The target was a bacterial DUF4154 domain-containing protein: MAFTDDNAGFAFSCDDAKFSINASTWNTRLSQLGKIDDDLYIMTHGLSNPEYIAQIFSKRPYKIFIIANQDARENATRIKSLFPKVKIALHPILNAKVVLVGPETVWVSSSDFGETKMVESAIGLHSVTVHNRVLENMFKTEWSKSIELQ

The starting design was a 79-residue minibinder: SNLSPEERADAIRKEAIRLFFRLLDAAKAGSPEALEILKRYNAALDRSDEEENPREARDSLANVAARLGDIESLRFILQ

Co-folded model of the target and the binder:
């Protein structure tokens, strides 16, 4: 039985997708950040280990947009202090773990953005259509409900 | 050292990031030396922001640490 569209979500098919069996890390997934021009969008609850996150962003500390839960304010402030061109907004109830790498890459993970020592799972996929629908219908919507960190 | 140029750059970035966050913690604890170093770091970031070339922004932390001459001064303050 096929999935169908509804008010809560959309069905899609994707030929190029990957299930993470042996934990890849956010550092590995974003290893090529310094060689791409496309925007990076991150939805996460926490921002665990600011030094780890800073190492990733140091490769390209701009064109990065983060929605984090307000509980992550301290770590978000530390990252913003180091990288003022990184845009961070704090959300009252966000618990998504979604990373969009333009133009077509979508990561959905059990782990928050940052370092984890837990057993985690993730799916990565390549679809311009899925990337853009998540960006327009989830990221931008939730950004509008967030307070941007200065 | 047997590190490649990329490996050396990564090691410098790791150290600069670690020291920057220790610098923030020392300033929060009231160190006037840490606060002065942070002022110089922020001024260097502001100059980098005036540039139209995004690659230069990419390396700003390593460049700021080198320009301040302050990795050793930062270690002394944070001991």

The site centred on two helical stretches of the target, P50 to S58 and T77 to L82, with loop residues P61 and F83 nearby. The binder's first helix laid I17, F20 and F21 around target L82, while its D25 formed a salt bridge with target R78. All structures and binding outcomes here were computed by a model, and none was measured.

The first candidate combined I17V and D49Y. Binder I17 had rested against target E51, A54, Q55 and L82, and loop residue D49 had a salt bridge to target K85. The candidate underperformed the starting design in silico, leaving that design as the baseline. The model could not place it reliably, and either the shorter side chain or the lost charge could have been responsible.

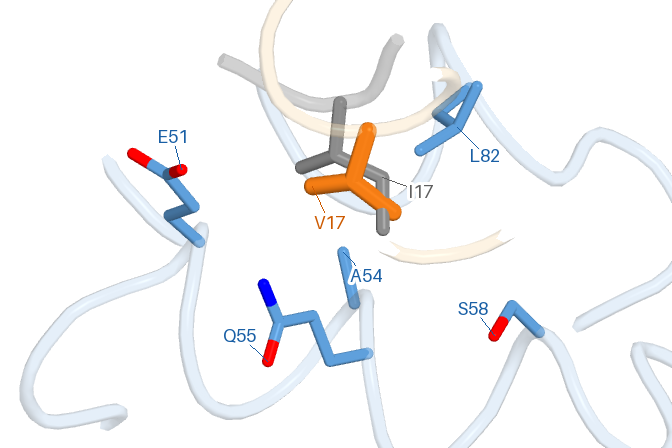
I17V beside target E51, A54, Q55 and L82, with the old side chain gray, the new one orange and target residues blue. Throughout, dashed lines are the polar contacts of just the one model drawn; the text goes by what most predictions agree on, which may be fewer bonds.

F20M and L24A changed the first helix, where F20 lay against target S81 and L82 and L24 grazed S81. The pair scored below the baseline. M20 kept only the L82 contact and A24 still grazed S81, while binder I17 lost target E51. Methionine may have covered this patch less fully than a ring.

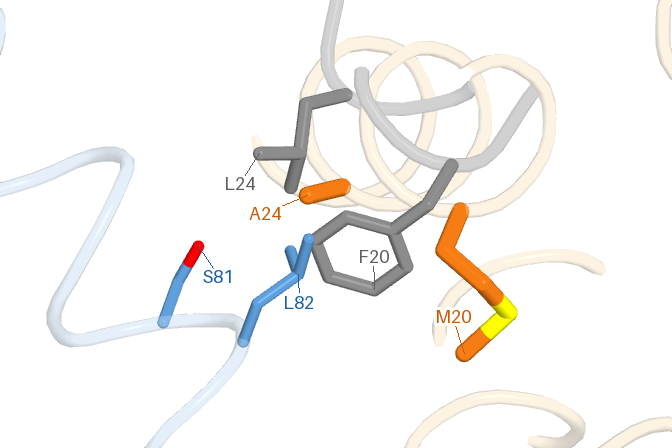
F20M and L24A beside target S81 and L82.

I17F put a ring where isoleucine had met target E51, A54, Q55 and L82. It was a poorer predicted binder. F17 traded target E51 for S58, and binder K14 and F21 lost target Q55 and A54 respectively, although binder D10 gained a hydrogen bond to Q55. The extra bulk probably disturbed neighbouring packing.

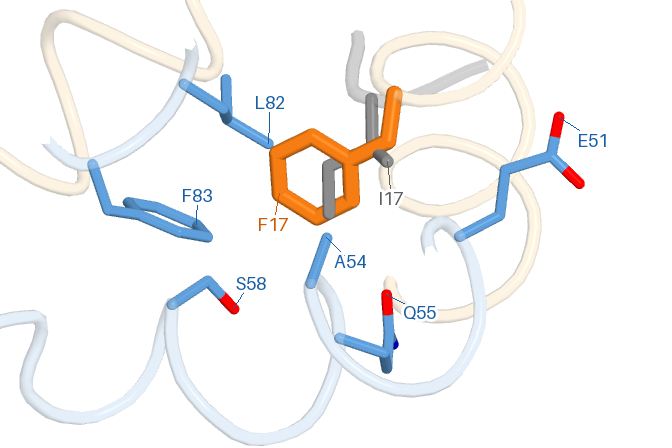
I17F among target E51, A54, Q55, S58 and L82.

F20E, D25S and A57F came together. F20 had covered target S81 and L82, D25 had paired with target R78, and A57 in the third helix had skimmed target P61, Y62 and K85. The candidate scored far below the baseline and had no dependable pose. A charge beside hydrophobic L82 and the missing salt bridge were both plausible costs.

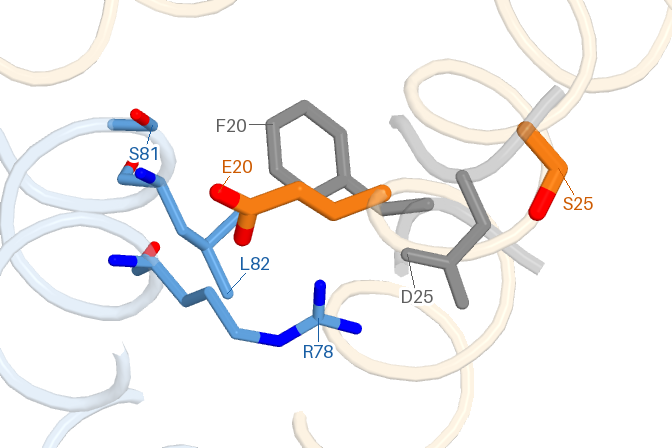
F20E and D25S overlaid on the baseline pose, with target R78, S81 and L82.

F21I replaced the first-helix ring that spanned target P50, E51, A54, R78 and L82. By the model, binding became far less likely, and no convincing complex emerged. Isoleucine is also hydrophobic, so the ring's reach across both target helices was probably what mattered.

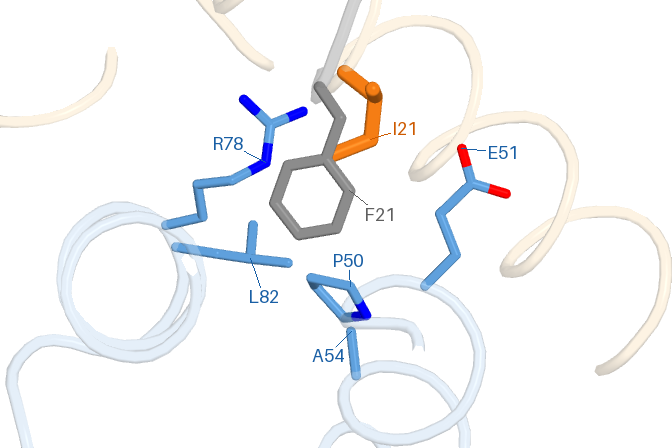
F21I overlaid on the baseline pose, with target P50, E51, A54, R78 and L82.

I17L moved the branch point of the side chain facing target E51, A54, Q55 and L82. The modelled interaction became much weaker, with no settled pose. With valine and phenylalanine also in poorer candidates, this suggested a preference for isoleucine's particular shape.

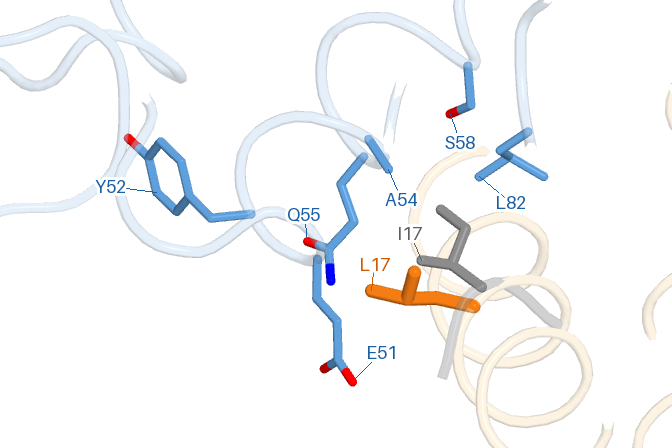
I17L overlaid on the baseline pose, with target E51, A54, Q55 and L82.

R13L and E56L replaced a first-helix arginine touching target S58 and a third-helix glutamate with no lasting target contact. The pair outperformed the baseline in silico and took its place. L13 still touched S58, and binder A57 settled against target P61, though binder D49 lost its salt bridge and F21 lost target A54. A less charged face may have seated better, but neither mutation was tested alone.

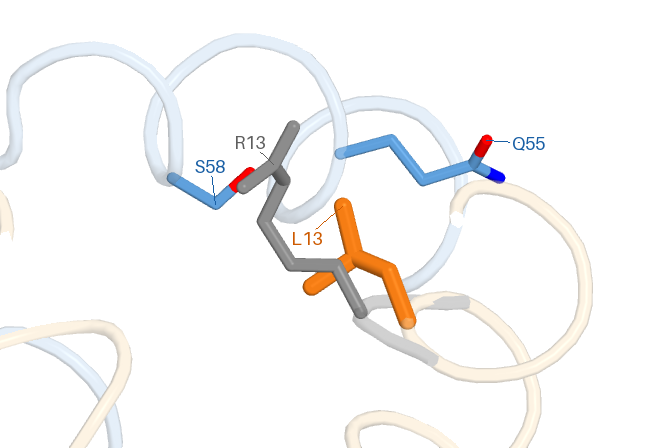
R13L beside target Q55 and S58.

L24Q and D25W altered neighbours that had met target S81 and R78 respectively. The result was a much poorer predicted binder that could not be positioned with confidence. Tryptophan cannot form the salt bridge to R78, a likely cost, though the polar glutamine may have contributed.

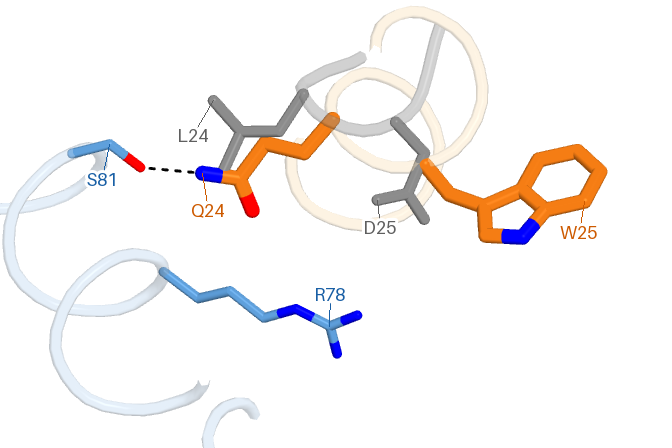
L24Q and D25W beside target R78 and S81.

F20Y added a hydroxyl to the ring on target S81 and L82, and E51M replaced a third-helix glutamate whose backbone hydrogen-bonded to target Y62. The candidate scored about level with the baseline and was not kept. In a shifted pose, Y20 hydrogen-bonded to S81, but M51 left Y62 and binder Y41 lost its hydrogen bond to the L82 backbone. Gains and losses may have cancelled.

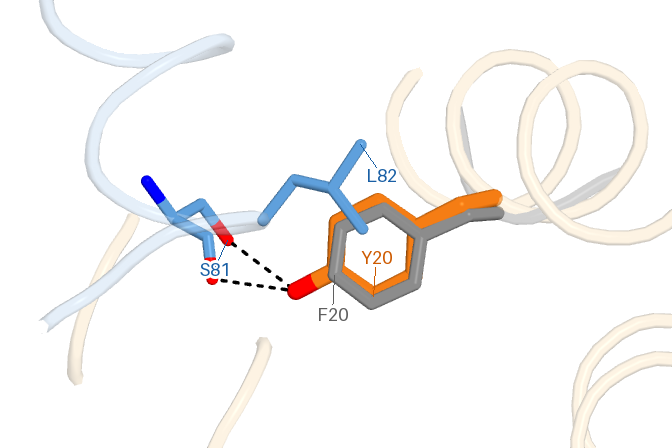
F20Y beside target S81 and L82.

L24Y and A57M enlarged residues resting on target S81 and P61 respectively. The modelled interaction got stronger, and both were carried forward. Y24 spread over target T77, R78 and S81, M57 reached target P61, L82 and F83, and binder R18 gained a salt bridge to target E51. Both larger side chains plausibly filled unused space.

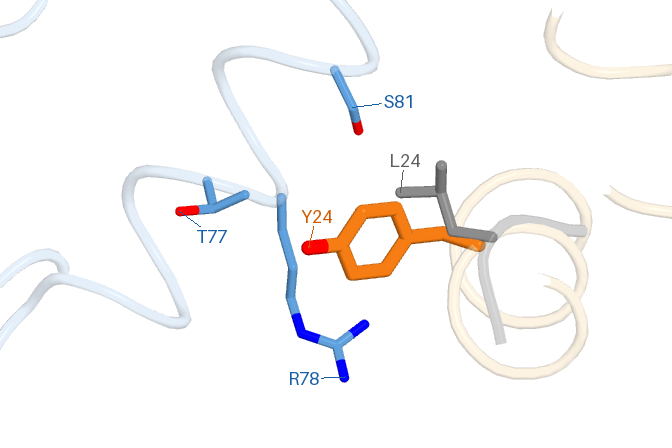
L24Y beside target T77, R78 and S81.

S60A changed a third-helix serine that made no consistent contact with the target. It scored above the baseline and was adopted. A60 made none either, although binder E52 now touched target K63. Alanine favours helices more than serine does, so the benefit may have come from the binder's own fold.

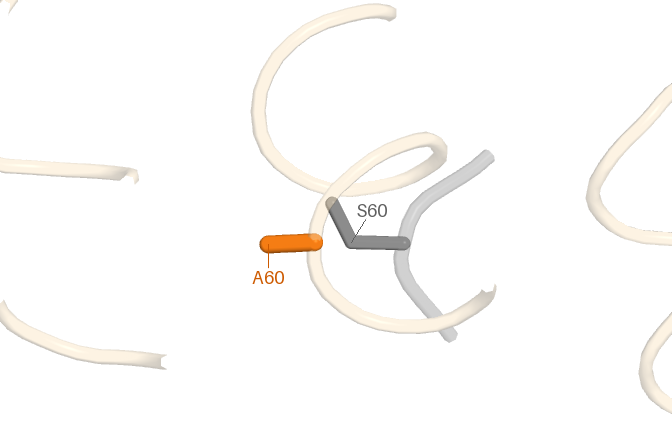
S60A, with no target residue near enough to draw.

L56Y and L61Y replaced third-helix leucines that only brushed target K85 and L82 respectively. The candidate underperformed heavily in silico. Y56 lay on target P61 and Y61 on target L82, but binder R18, E52 and P54 lost packing against target E51, K63 and Y62. The rings may have made their contacts at the expense of the wider fit.

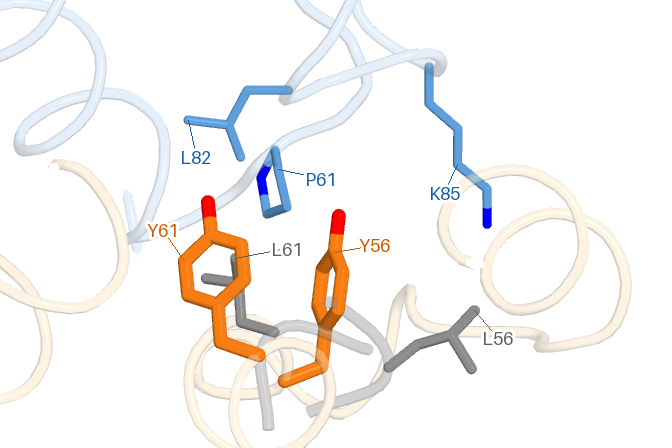
L56Y and L61Y with target P61, L82 and K85.

K14A, R18K and E51D were tried together. In the first helix, K14 had touched target Q55 and R18 had paired with target E51, while the binder's own E51 grazed target K85. Predicted binding was essentially unchanged, and the baseline stayed. A14 barely reached Q55 and K18 kept contact without the salt bridge, but D51 gained a salt bridge and backbone hydrogen bond to K85, perhaps compensating.

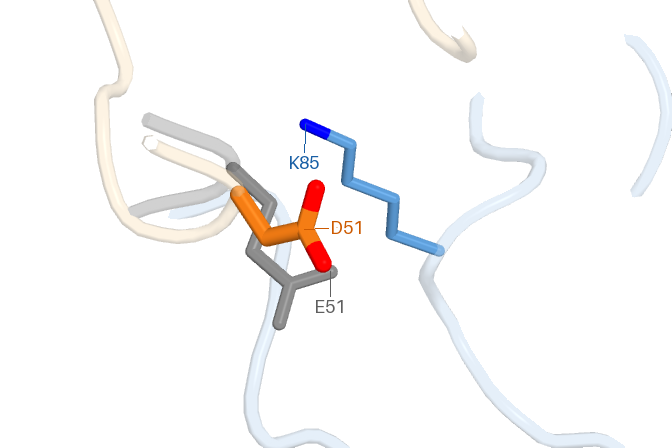
Binder E51D beside target K85.

R18N and F21I removed the salt bridge to target E51 and the ring lying between target P50 and L82. The candidate scored far below the baseline, with no trustworthy pose. That agreed with F21I alone and said little about R18N.

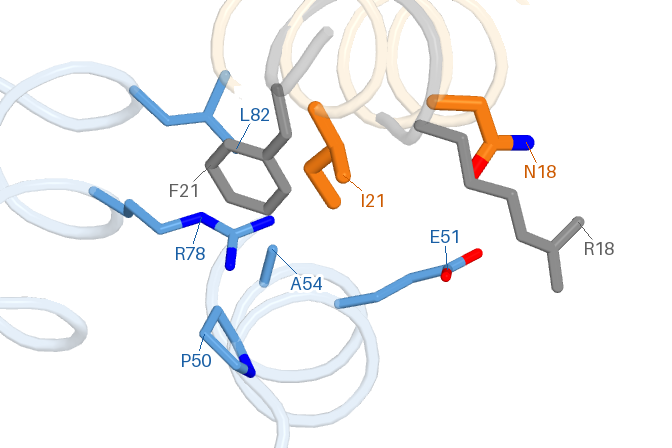
F21I and R18N with target P50, E51, A54, R78 and L82.

Y24Q replaced the ring over target T77, R78 and S81, and E51S replaced the binder glutamate near target K85. The modelled interaction became far weaker. Q24 hydrogen-bonded to S81 and the R78 backbone but left T77, S51 grazed target Y62, and binder K28 lost a salt bridge to target E74. The hydrogen bonds apparently did not make up for the ring, though E51S may have shared the cost.

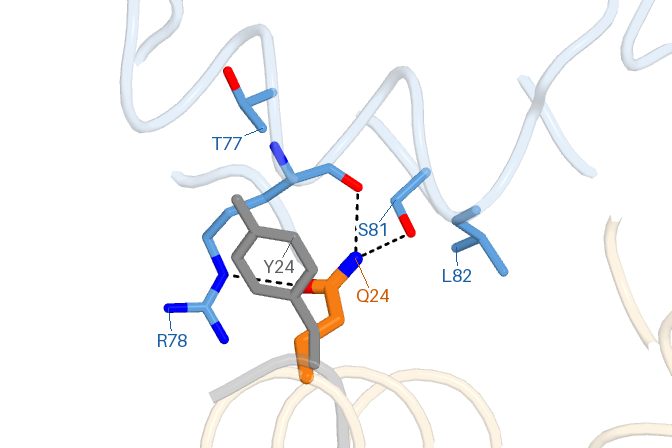
Y24Q beside target T77, R78, S81 and L82.

L23F, E36D and V64L, in the first, second and third helices respectively, changed residues without stable target contacts. This was a better predicted binder and became the baseline. The pose shifted, so that L64 brushed target S81 and binder A60 met target L82, while binder Y41 and L45 left target L82 and P84. Repacking within the binder may have brought its third helix closer.

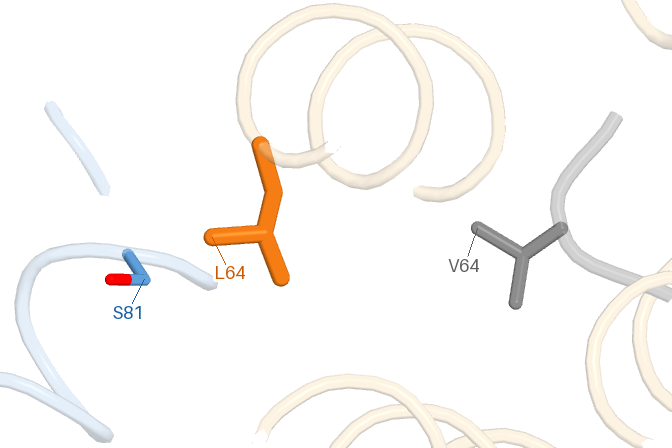
V64L near target S81, with the old binder overlaid on the new pose.

K39E in the second helix and D49G in the following loop altered residues that by then had no regular target partner. The candidate was far less likely to bind, by the model. Neither new residue engaged the target, and binder R67 gained a hydrogen bond to the target Q150 backbone, so contacts did not explain the drop.

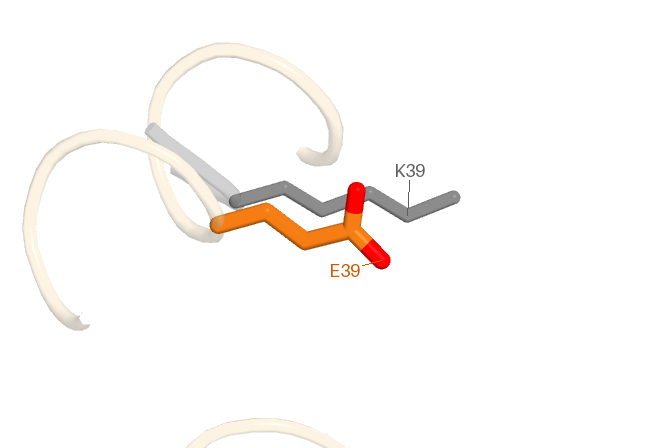
K39E, with no target residue close enough to show.

F20R and L56F replaced the ring on target S81 and L82 and a leucine then lacking steady target contact. The pair underperformed by a wide margin in silico and gave no reliable pose. As in the F20E candidate, a charge beside L82 was a likely but unisolated cause.

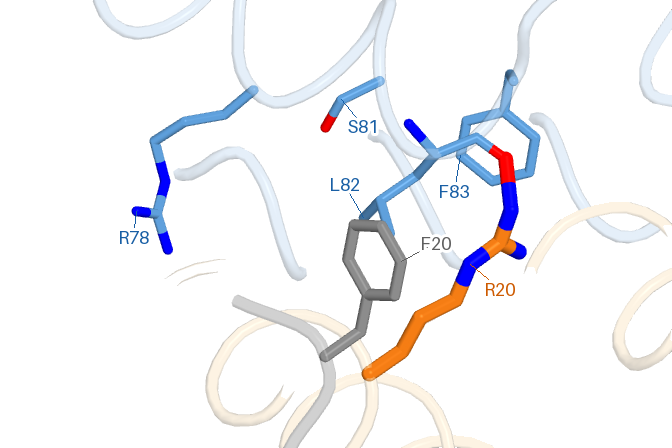
F20R with target R78, S81, L82 and F83.

L38V and Y41L shrank second-helix residues that had no persistent contact with the target in this baseline. The candidate scored above it and was kept. Neither new residue engaged the target, and binder I17 lost target L82, so the contacts offered no explanation for the gain.

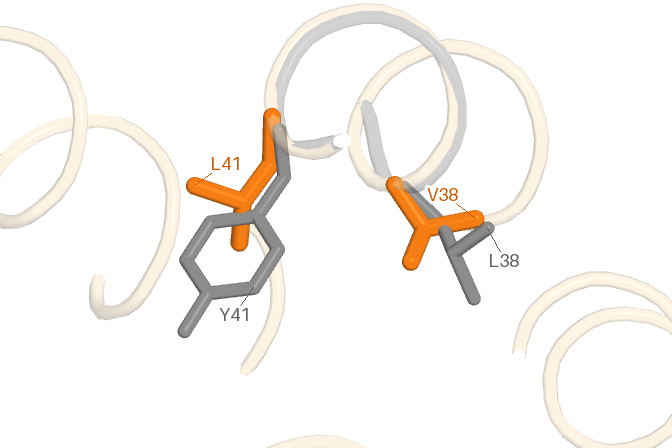
L38V and Y41L, with no target residue within drawing range.

That candidate was the best overall, a far better predicted binder than the start, with a confidently modelled interface. It carried R13L, L23F, L24Y, E36D, L38V, Y41L, E56L, A57M, S60A and V64L.

Its sequence was: SNLSPEERADAILKEAIRLFFRFYDAAKAGSPEALDIVKRLNAALDRSDEEENPRLMRDALANLAARLGDIESLRFILQ

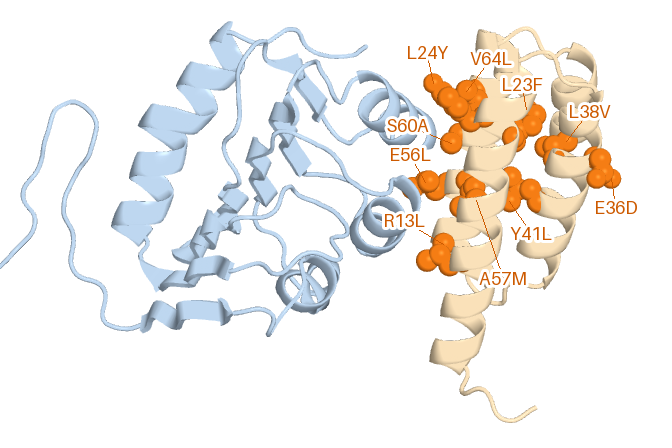
The final complex, with the target pale blue, the binder pale orange and side chains that differ from the start as orange spheres.

The predictions favoured a first helix with isoleucine at 17 against target E51, A54 and Q55, followed by an aromatic face. Binder F21 bridged both target helices, F20 covered target S81 and L82, and Y24 lay over target T77, R78 and S81. Tyrosine also appeared tolerable at 20. Around them, binder L13, K14 and R18 met target S58, Q55 and E51, and an acidic residue at 25 paired with target R78. On the third helix, the model favoured nonpolar side chains of small to moderate size, with L56 on target P61 and F83, and M57 and A60 on target L82.

The clearest predicted liabilities were reshaping I17 and replacing the F21 ring. Charge at 20, glutamine at 24, loss of D25, aromatic rings at 56, 57 or 61, and K39E with D49G also looked worth avoiding, though each was seen only in combination. Mutations away from the interface accompanied both predicted gains and a large loss, so those positions could not be treated as neutral.